# Designing a minibinder for a Pedobacter DUF1508 protein

The target is a DUF1508 domain-containing protein from Pedobacter.

Target sequence: MAKFQIIKDLDNKFHFNLKLKSGDIVLHSADKTAAKISCEKQVELVRANSQFAQRFSRQTDEQGSFFILKDADNQVLARSGYYEYWLDMERSIAAVRSHTHDAEVDDLTTAAKAAALDLVAE

Starting binder sequence: NSLLSKEKEKRRKRIYKILDKEFKPTVLSALEIFEKLGIPETEESLKVFDAIFETFMKMHEILTQ

Structure prediction before any mutation:
Amino acid sequence: MAKFQIIKDLDNKFHFNLKLKSGDIVLHSADKTAAKISCEKQVELVRANSQFAQRFSRQTDEQGSFFILKDADNQVLARSGYYEYWLDMERSIAAVRSHTHDAEVDDLTTAAKAAALDLVAE
Amino acid sequence: NSLLSKEKEKRRKRIYKILDKEFKPTVLSALEIFEKLGIPETEESLKVFDAIFETFMKMHEILTQ
């Protein structure tokens, strides 16, 4: 199943991604937070807002195409990585819409999981 | 055995790339129709874009059989 992963980075800030069963990461938090509880609240906002097709916006910049997820006030909650093919971007949007309400949270900020993550990252 | 599989994979990728080149303009054309007709973007009306995507994925499936 898809999972939200909460991660503490090297500057002690919290962020999340959404990882599909395939291993593909299709969504990243828009902003890092100083507190884990704030990041957890961001995950809940993503679940709520991803249920609405109009909350997804397709973007193109110099690096390529990506999508953002917004709330009702047009505040950016999350964004994708860059896609070479728009079809792949649309597949990821569909996956986010299908999986966010049921995706469990995997808290990777525990000491054991954080240590394992640091070894892979290095 | 692996040669035939590689040729099938090349054909699948080529067709996918061609379809993708046409997919973005198709989506943008549908958005232009919405604007011209004054159709608001709602959960119901945006199902058009789900239909476009599903059609392109079906075309890829059929063309790579």

All structures and binding effects described here are computed, and none has been measured.

## Contacts along the binder's two helices

Problem: In trial 1, how does F23Y+F49L+F53L affect the starting design?

Solution: It is predicted to weaken binding greatly, so the start remains the working design. Binder Phe23 originally rests against target Trp86, Leu87 and Glu90, and binder Phe53 against target Leu87, Glu90 and Arg91, while binder Phe49 has no lasting contact. The variant cannot be placed reliably on the target, and the trial does not separate the three substitutions.

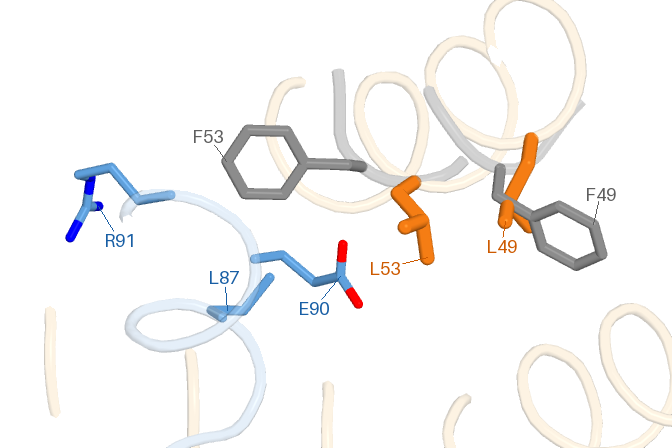
F53L and F49L are overlaid on the earlier pose near target Leu87, Glu90 and Arg91, with old side chains gray, new ones orange and target residues blue. In every panel, a dashed line is a polar contact in that particular model; the text counts only contacts that most of the models share.

Problem: What does L19V+K24R+E41D do in trial 2?

Solution: The combination underperforms badly in silico. Binder Lys24 lies against target Trp86, while binder Leu19 and the loop residue Glu41 only graze target Leu87 and Gln54, respectively. Each substitution preserves chemical class, yet no convincing complex emerges, suggesting that shape matters somewhere among these positions.

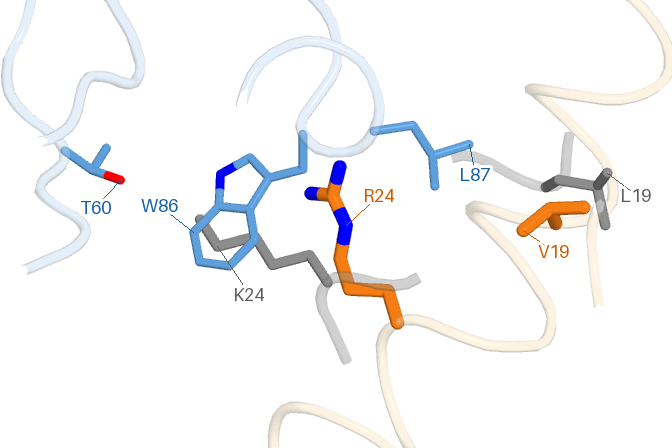
K24R and L19V are overlaid on the earlier pose near target Trp86 and Leu87.

Problem: Trial 3 enlarges a ring on helix 2 with F53W. What follows?

Solution: Affinity is expected to be sharply reduced. The binder's phenylalanine sits against target Leu87, Glu90 and Arg91. Tryptophan may be too bulky for that space, although its own placement is too uncertain to confirm a clash.

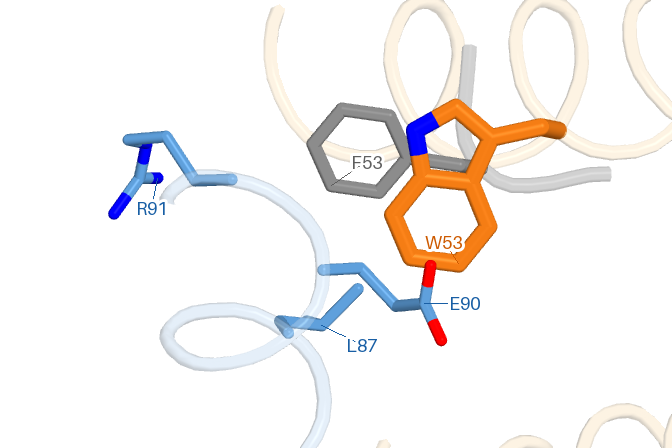
F53W is overlaid on the earlier pose beside target Leu87, Glu90 and Arg91.

Problem: How does trial 4 fare when D20N+K24Q+E43Q replaces three charges with amides?

Solution: It is predicted to weaken binding severely. Binder Asp20 hydrogen-bonds to the backbone of target Trp86 and Leu87, and binder Lys24 touches that tryptophan. Binder Glu43 bonds to the backbone of target Ala53 and forms a salt bridge with target Arg97. Neutral amides plausibly serve these polar partners less well, but the variant has no dependable pose to show it.

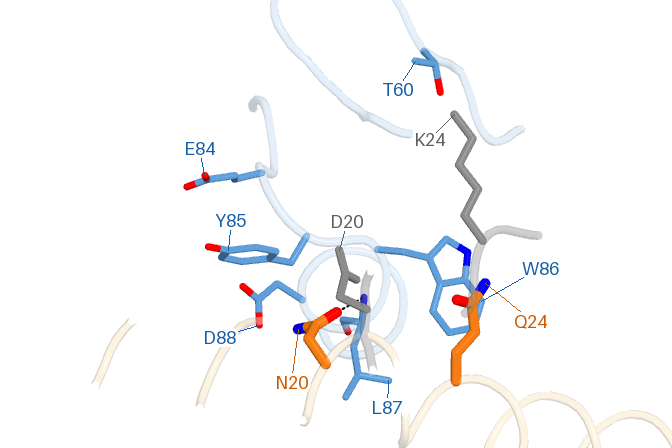
D20N and K24Q appear with target Tyr85, Trp86 and Leu87.

## Binder Tyr16 and target Asp88

Problem: What happens in trial 5, when Y16E puts an acid on helix 1?

Solution: This substitution is expected to reduce affinity greatly. Binder Tyr16 nestles against target Tyr85, Leu87 and Asp88, with hydrogen bonds to target Asp88 and Arg91. Glutamate's contacts are unresolved, but it gives up the ring and may repel the target's aspartate.

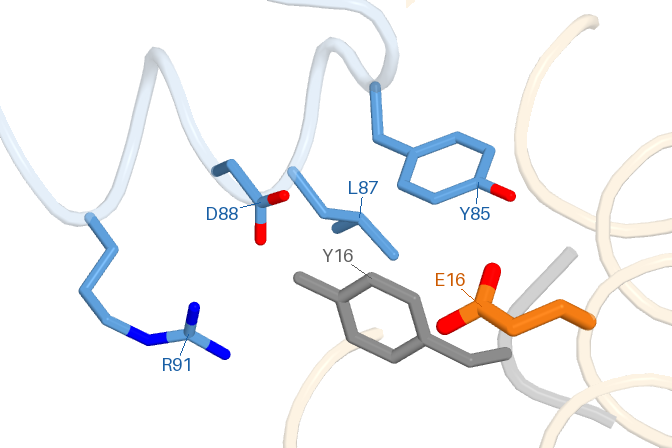
Y16E is overlaid on the earlier pose near target Tyr85, Asp88 and Arg91.

Problem: Y16F, in trial 6, removes only the hydroxyl. What is the effect?

Solution: The variant underperforms in silico, though less severely than Y16E. Phenylalanine could retain the ring's packing but cannot make tyrosine's side-chain hydrogen bonds. No firm binding arrangement is found, which suggests that the hydroxyl contributes.

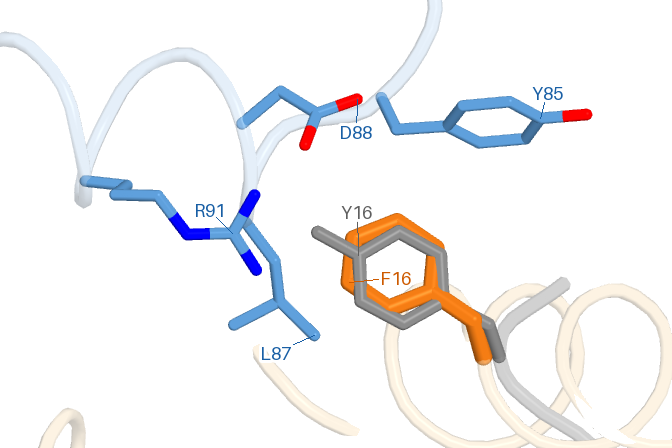
Y16F appears among target Tyr85, Leu87, Asp88 and Arg91.

Problem: How does a small polar side chain, Y16N, perform in trial 7?

Solution: Binding is predicted to weaken drastically. Asparagine can form hydrogen bonds, but it is probably too short to reach the tyrosine's partners or cover target Tyr85 and Leu87. Where this variant sits is uncertain.

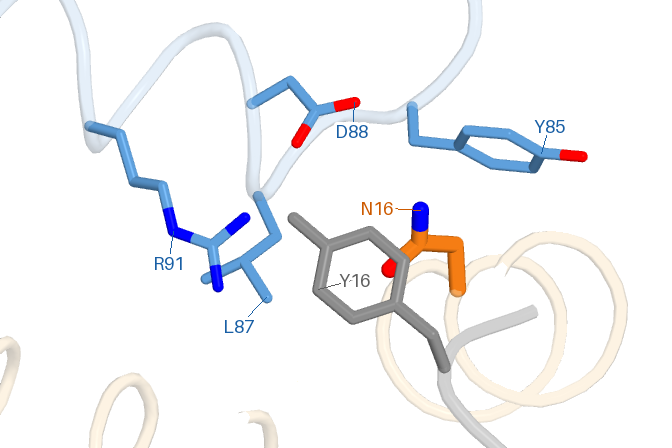
Y16N is shown with target Tyr85, Leu87, Asp88 and Arg91.

Problem: What about the longer amide, Y16Q, in trial 8?

Solution: It also underperforms by a wide margin in silico. Extra reach does not restore a well-defined complex. Because phenylalanine is the least costly of the four replacements, the ring at binder position 16 appears to matter alongside its hydroxyl.

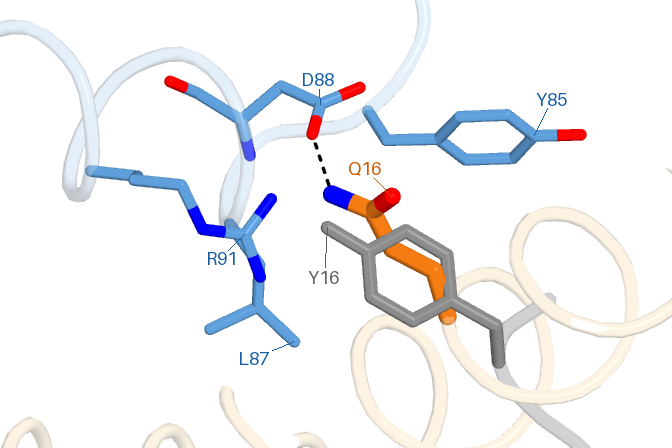
Y16Q is drawn beside target Tyr85, Leu87, Asp88 and Arg91.

## The face toward target Trp86 and Leu87

Problem: How does the working design respond to F23H in trial 9?

Solution: Its affinity is expected to be much reduced. Binder Phe23 offers a nonpolar ring to target Trp86 and Leu87 and also touches target Glu90. Histidine, smaller and more polar, probably suits this largely hydrophobic patch less well, though its contacts cannot be assigned.

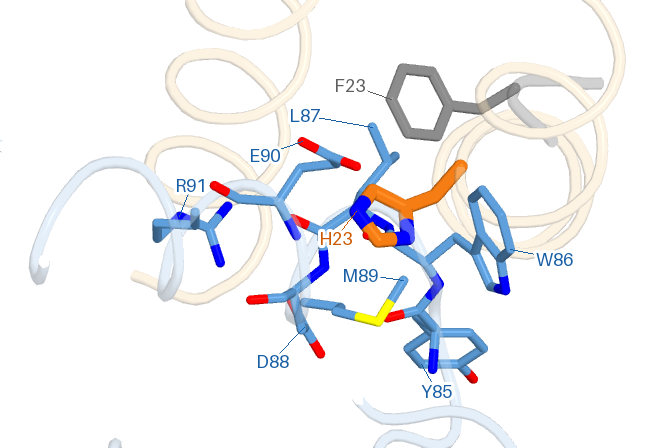
F23H is overlaid on the earlier pose near target Trp86, Leu87 and Glu90.

Problem: Trial 10 alters both helices through L19H+F23W+E43P. What results?

Solution: The set is predicted to weaken binding greatly. On the binder, histidine adds polarity near target Leu87, tryptophan enlarges the ring facing target Trp86, and proline removes the charge paired with target Arg97. Any of these could contribute, and no credible pose distinguishes them.

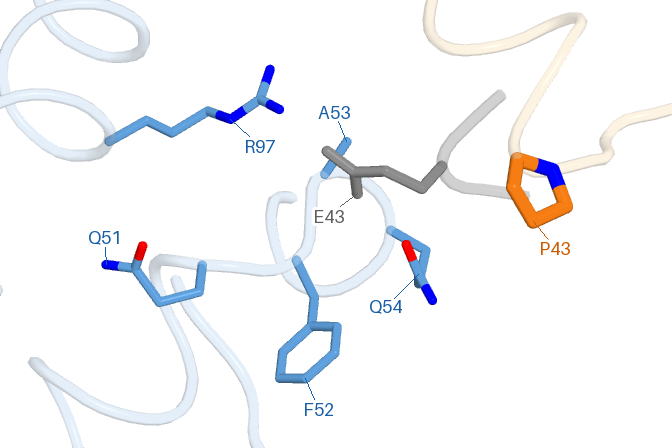
E43P is overlaid on the earlier pose near target Phe52, Ala53 and Arg97.

Problem: What does F23Y do on its own in trial 11?

Solution: It underperforms heavily in silico. The variant's position is unclear, but the added hydroxyl may be hard to accommodate where phenylalanine meets target Trp86 and Leu87. This substitution alone could therefore account for the loss in trial 1.

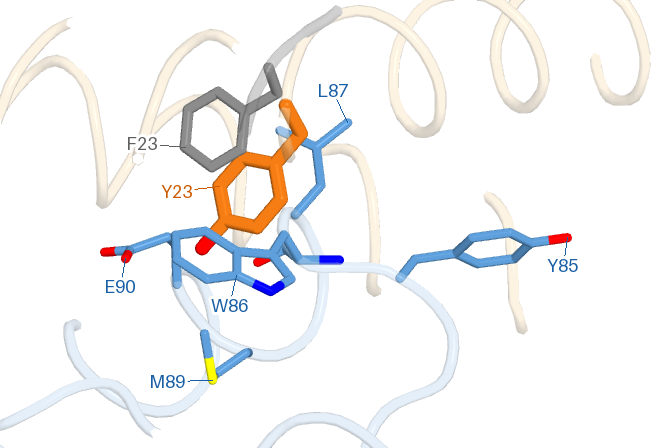
F23Y is overlaid on the earlier pose beside target Trp86, Leu87 and Glu90.

Problem: How does Y16F+F23I+K24H compare with the working design in trial 12?

Solution: It is expected to reduce affinity steeply. The binder loses its Tyr16 hydroxyl, already a cost in trial 6, and two side chains touching target Trp86 change shape. Those changes presumably deepen the loss, although no trustworthy structure shows how.

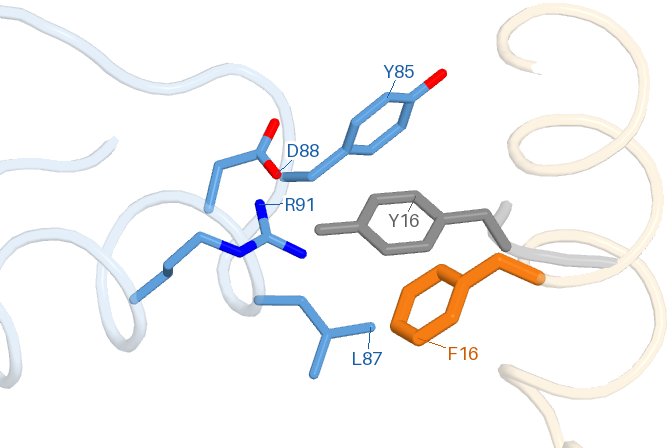
Y16F is overlaid on the earlier pose near target Tyr85, Asp88 and Arg91.

Problem: What comes of D20S+K24L+E43K in trial 13?

Solution: Binding is predicted to weaken severely. Serine may not reach the target backbone as binder Asp20 does, leucine alters the contact with target Trp86, and lysine puts a positive charge where binder Glu43 pairs with target Arg97. With the variant poorly located, these remain possibilities.

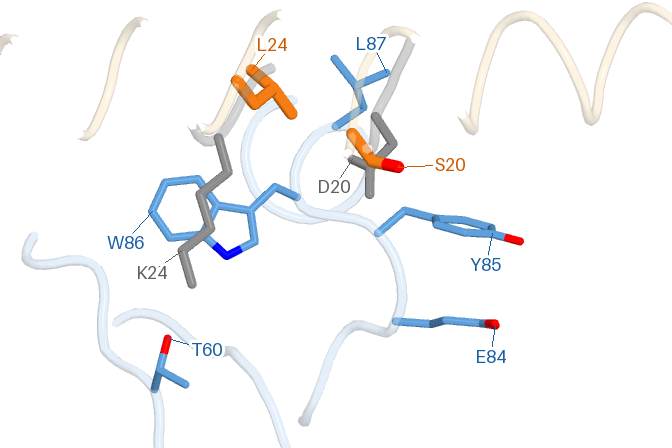
D20S and K24L are overlaid on the earlier pose near target Tyr85, Trp86 and Leu87.

Problem: Where does L19M+D20E+K24T lead in trial 14?

Solution: In silico, it underperforms by a large margin. Glutamate keeps the charge of binder Asp20, but its length may misalign the hydrogen bonds to the backbone of target Trp86 and Leu87. The other substitutions border the same target residues, and no clear complex identifies the cause.

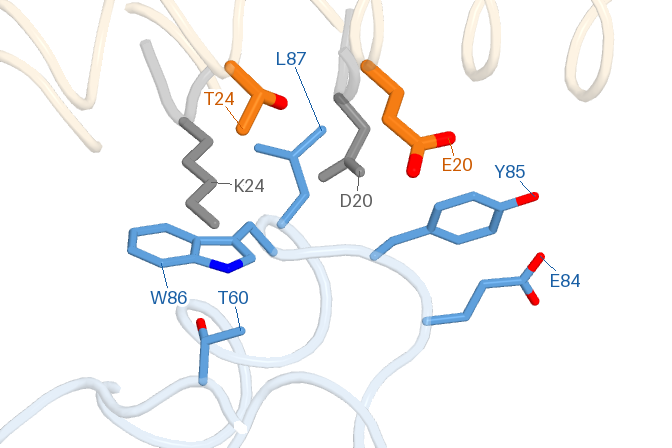
D20E and K24T are overlaid on the earlier pose near target Tyr85, Trp86 and Leu87.

## The rim and the centre of the interface

Problem: What is the effect of P25K, on helix 1, in trial 15?

Solution: It is predicted to strengthen binding and enters the working design. Neither proline nor lysine at binder position 25 touches the target consistently, but binder Leu28 now settles against target Trp86. Proline disrupts helical hydrogen bonding, so replacing it may let the helix present Leu28 more favorably.

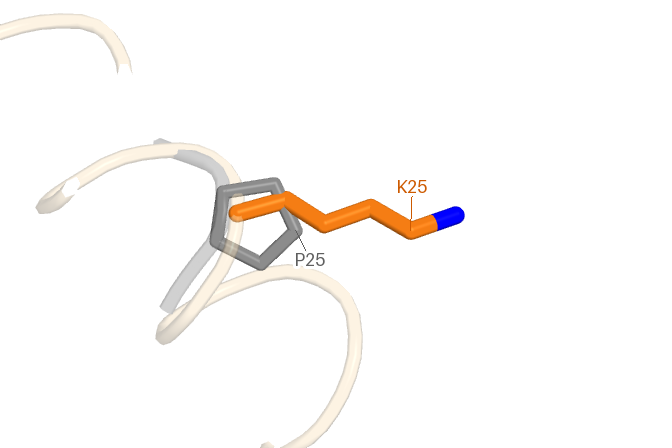
P25K is shown with no target residue near enough to draw.

Problem: With Lys25 in the binder, how does L31R fare in trial 16?

Solution: It outperforms the working design in silico and is kept. Binder Leu31 has no persistent target contact, whereas the new arginine lies near target Arg58. Like charges ordinarily repel, so the contacts do not explain the gain.

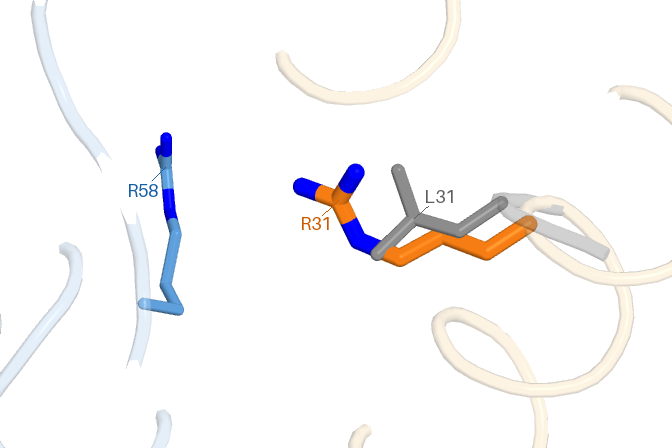
L31R appears beside target Arg58.

Problem: What happens when trial 17 adds A30V+A51L+F53L?

Solution: The combination is expected to enhance affinity, and all three substitutions carry forward. Binder positions 30 and 51 make no regular target contact before or after. Binder Leu53 keeps phenylalanine's contacts with target Glu90 and Arg91 but gives up target Leu87. Binder Met57 now leans on target Arg91, while binder Tyr16 loses its hydrogen bond to that residue. Repacking around this arginine may help, but no single substitution can be credited.

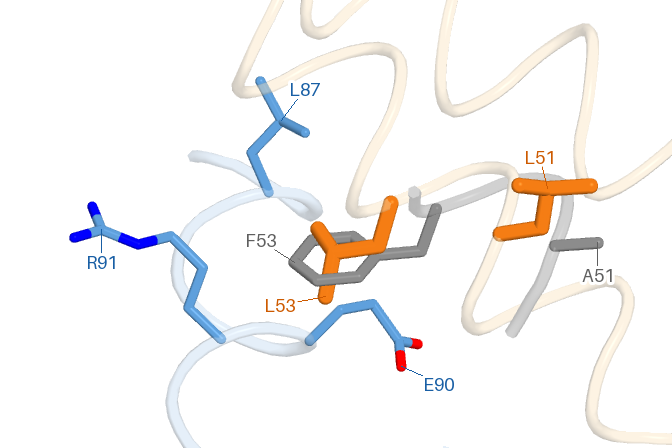
F53L and A51L are shown with target Leu87, Glu90 and Arg91.

Problem: How does D20Y change this working design in trial 18?

Solution: It is predicted to weaken binding greatly and is set aside. Binder Asp20 fits against target Tyr85, Trp86 and Leu87, bonding to the backbone of the latter two. A short carboxylate suits the exposed backbone amides at the start of a helix, a role tyrosine probably cannot fill. The variant finds no reliable placement.

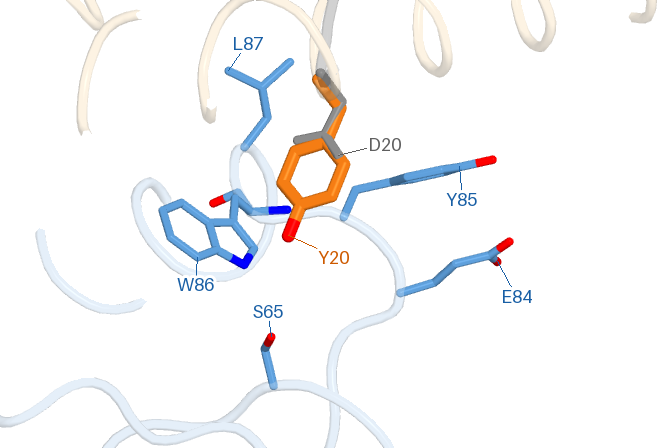
D20Y is overlaid on the earlier pose near target Tyr85, Trp86 and Leu87.

Problem: Trial 19 reverses a charge with R31E. What follows?

Solution: The variant underperforms badly in silico, so the binder keeps Arg31. Glutamate might seem a natural partner for nearby target Arg58, yet the complex becomes ill-defined. Simple charge pairing explains neither this result nor trial 16.

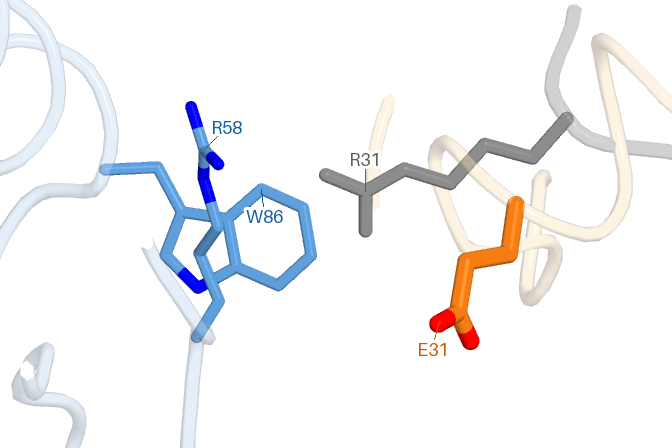
R31E is overlaid on the earlier pose near target Arg58 and Trp86.

## The interface as a whole

The best design carries P25K+A30V+L31R+A51L+F53L. It far outperforms the start in silico, and its interface is predicted with confidence.

Final binder sequence: NSLLSKEKEKRRKRIYKILDKEFKKTVLSVREIFEKLGIPETEESLKVFDLILETFMKMHEILTQ

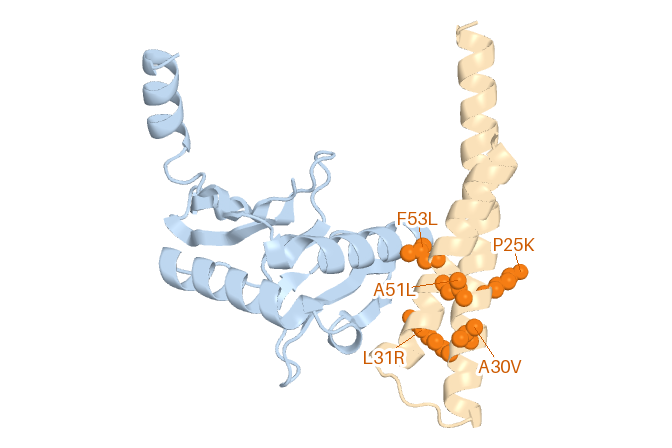
The final complex shows the target in pale blue and the binder in pale orange, with side chains that differ from the start as orange spheres.

The predictions favor a binder whose first helix covers target Tyr85 through Glu90. Binder position 16 calls for tyrosine, which combines ring packing with a hydrogen bond to target Asp88. Position 20 calls for aspartate to meet the target backbone, and position 23 for phenylalanine against target Trp86 and Leu87. Binder Lys24, Val27 and Leu28 add aliphatic surface around that tryptophan, while binder Lys17 rests on target Tyr85.

On the second helix, the favored design sets hydrophobic Leu53 and Met57 against target Arg91 and pairs Asp50 with target Arg97. Binder Glu43, Leu46 and the backbone of loop residue Glu41 engage target Phe52 through Gln54.

The predictions also prefer lysine to proline at binder position 25 and, for unclear reasons, arginine at 31. They argue against replacing binder Tyr16 or Asp20, and against a polar ring at 23, tryptophan at 53 or glutamate at 31.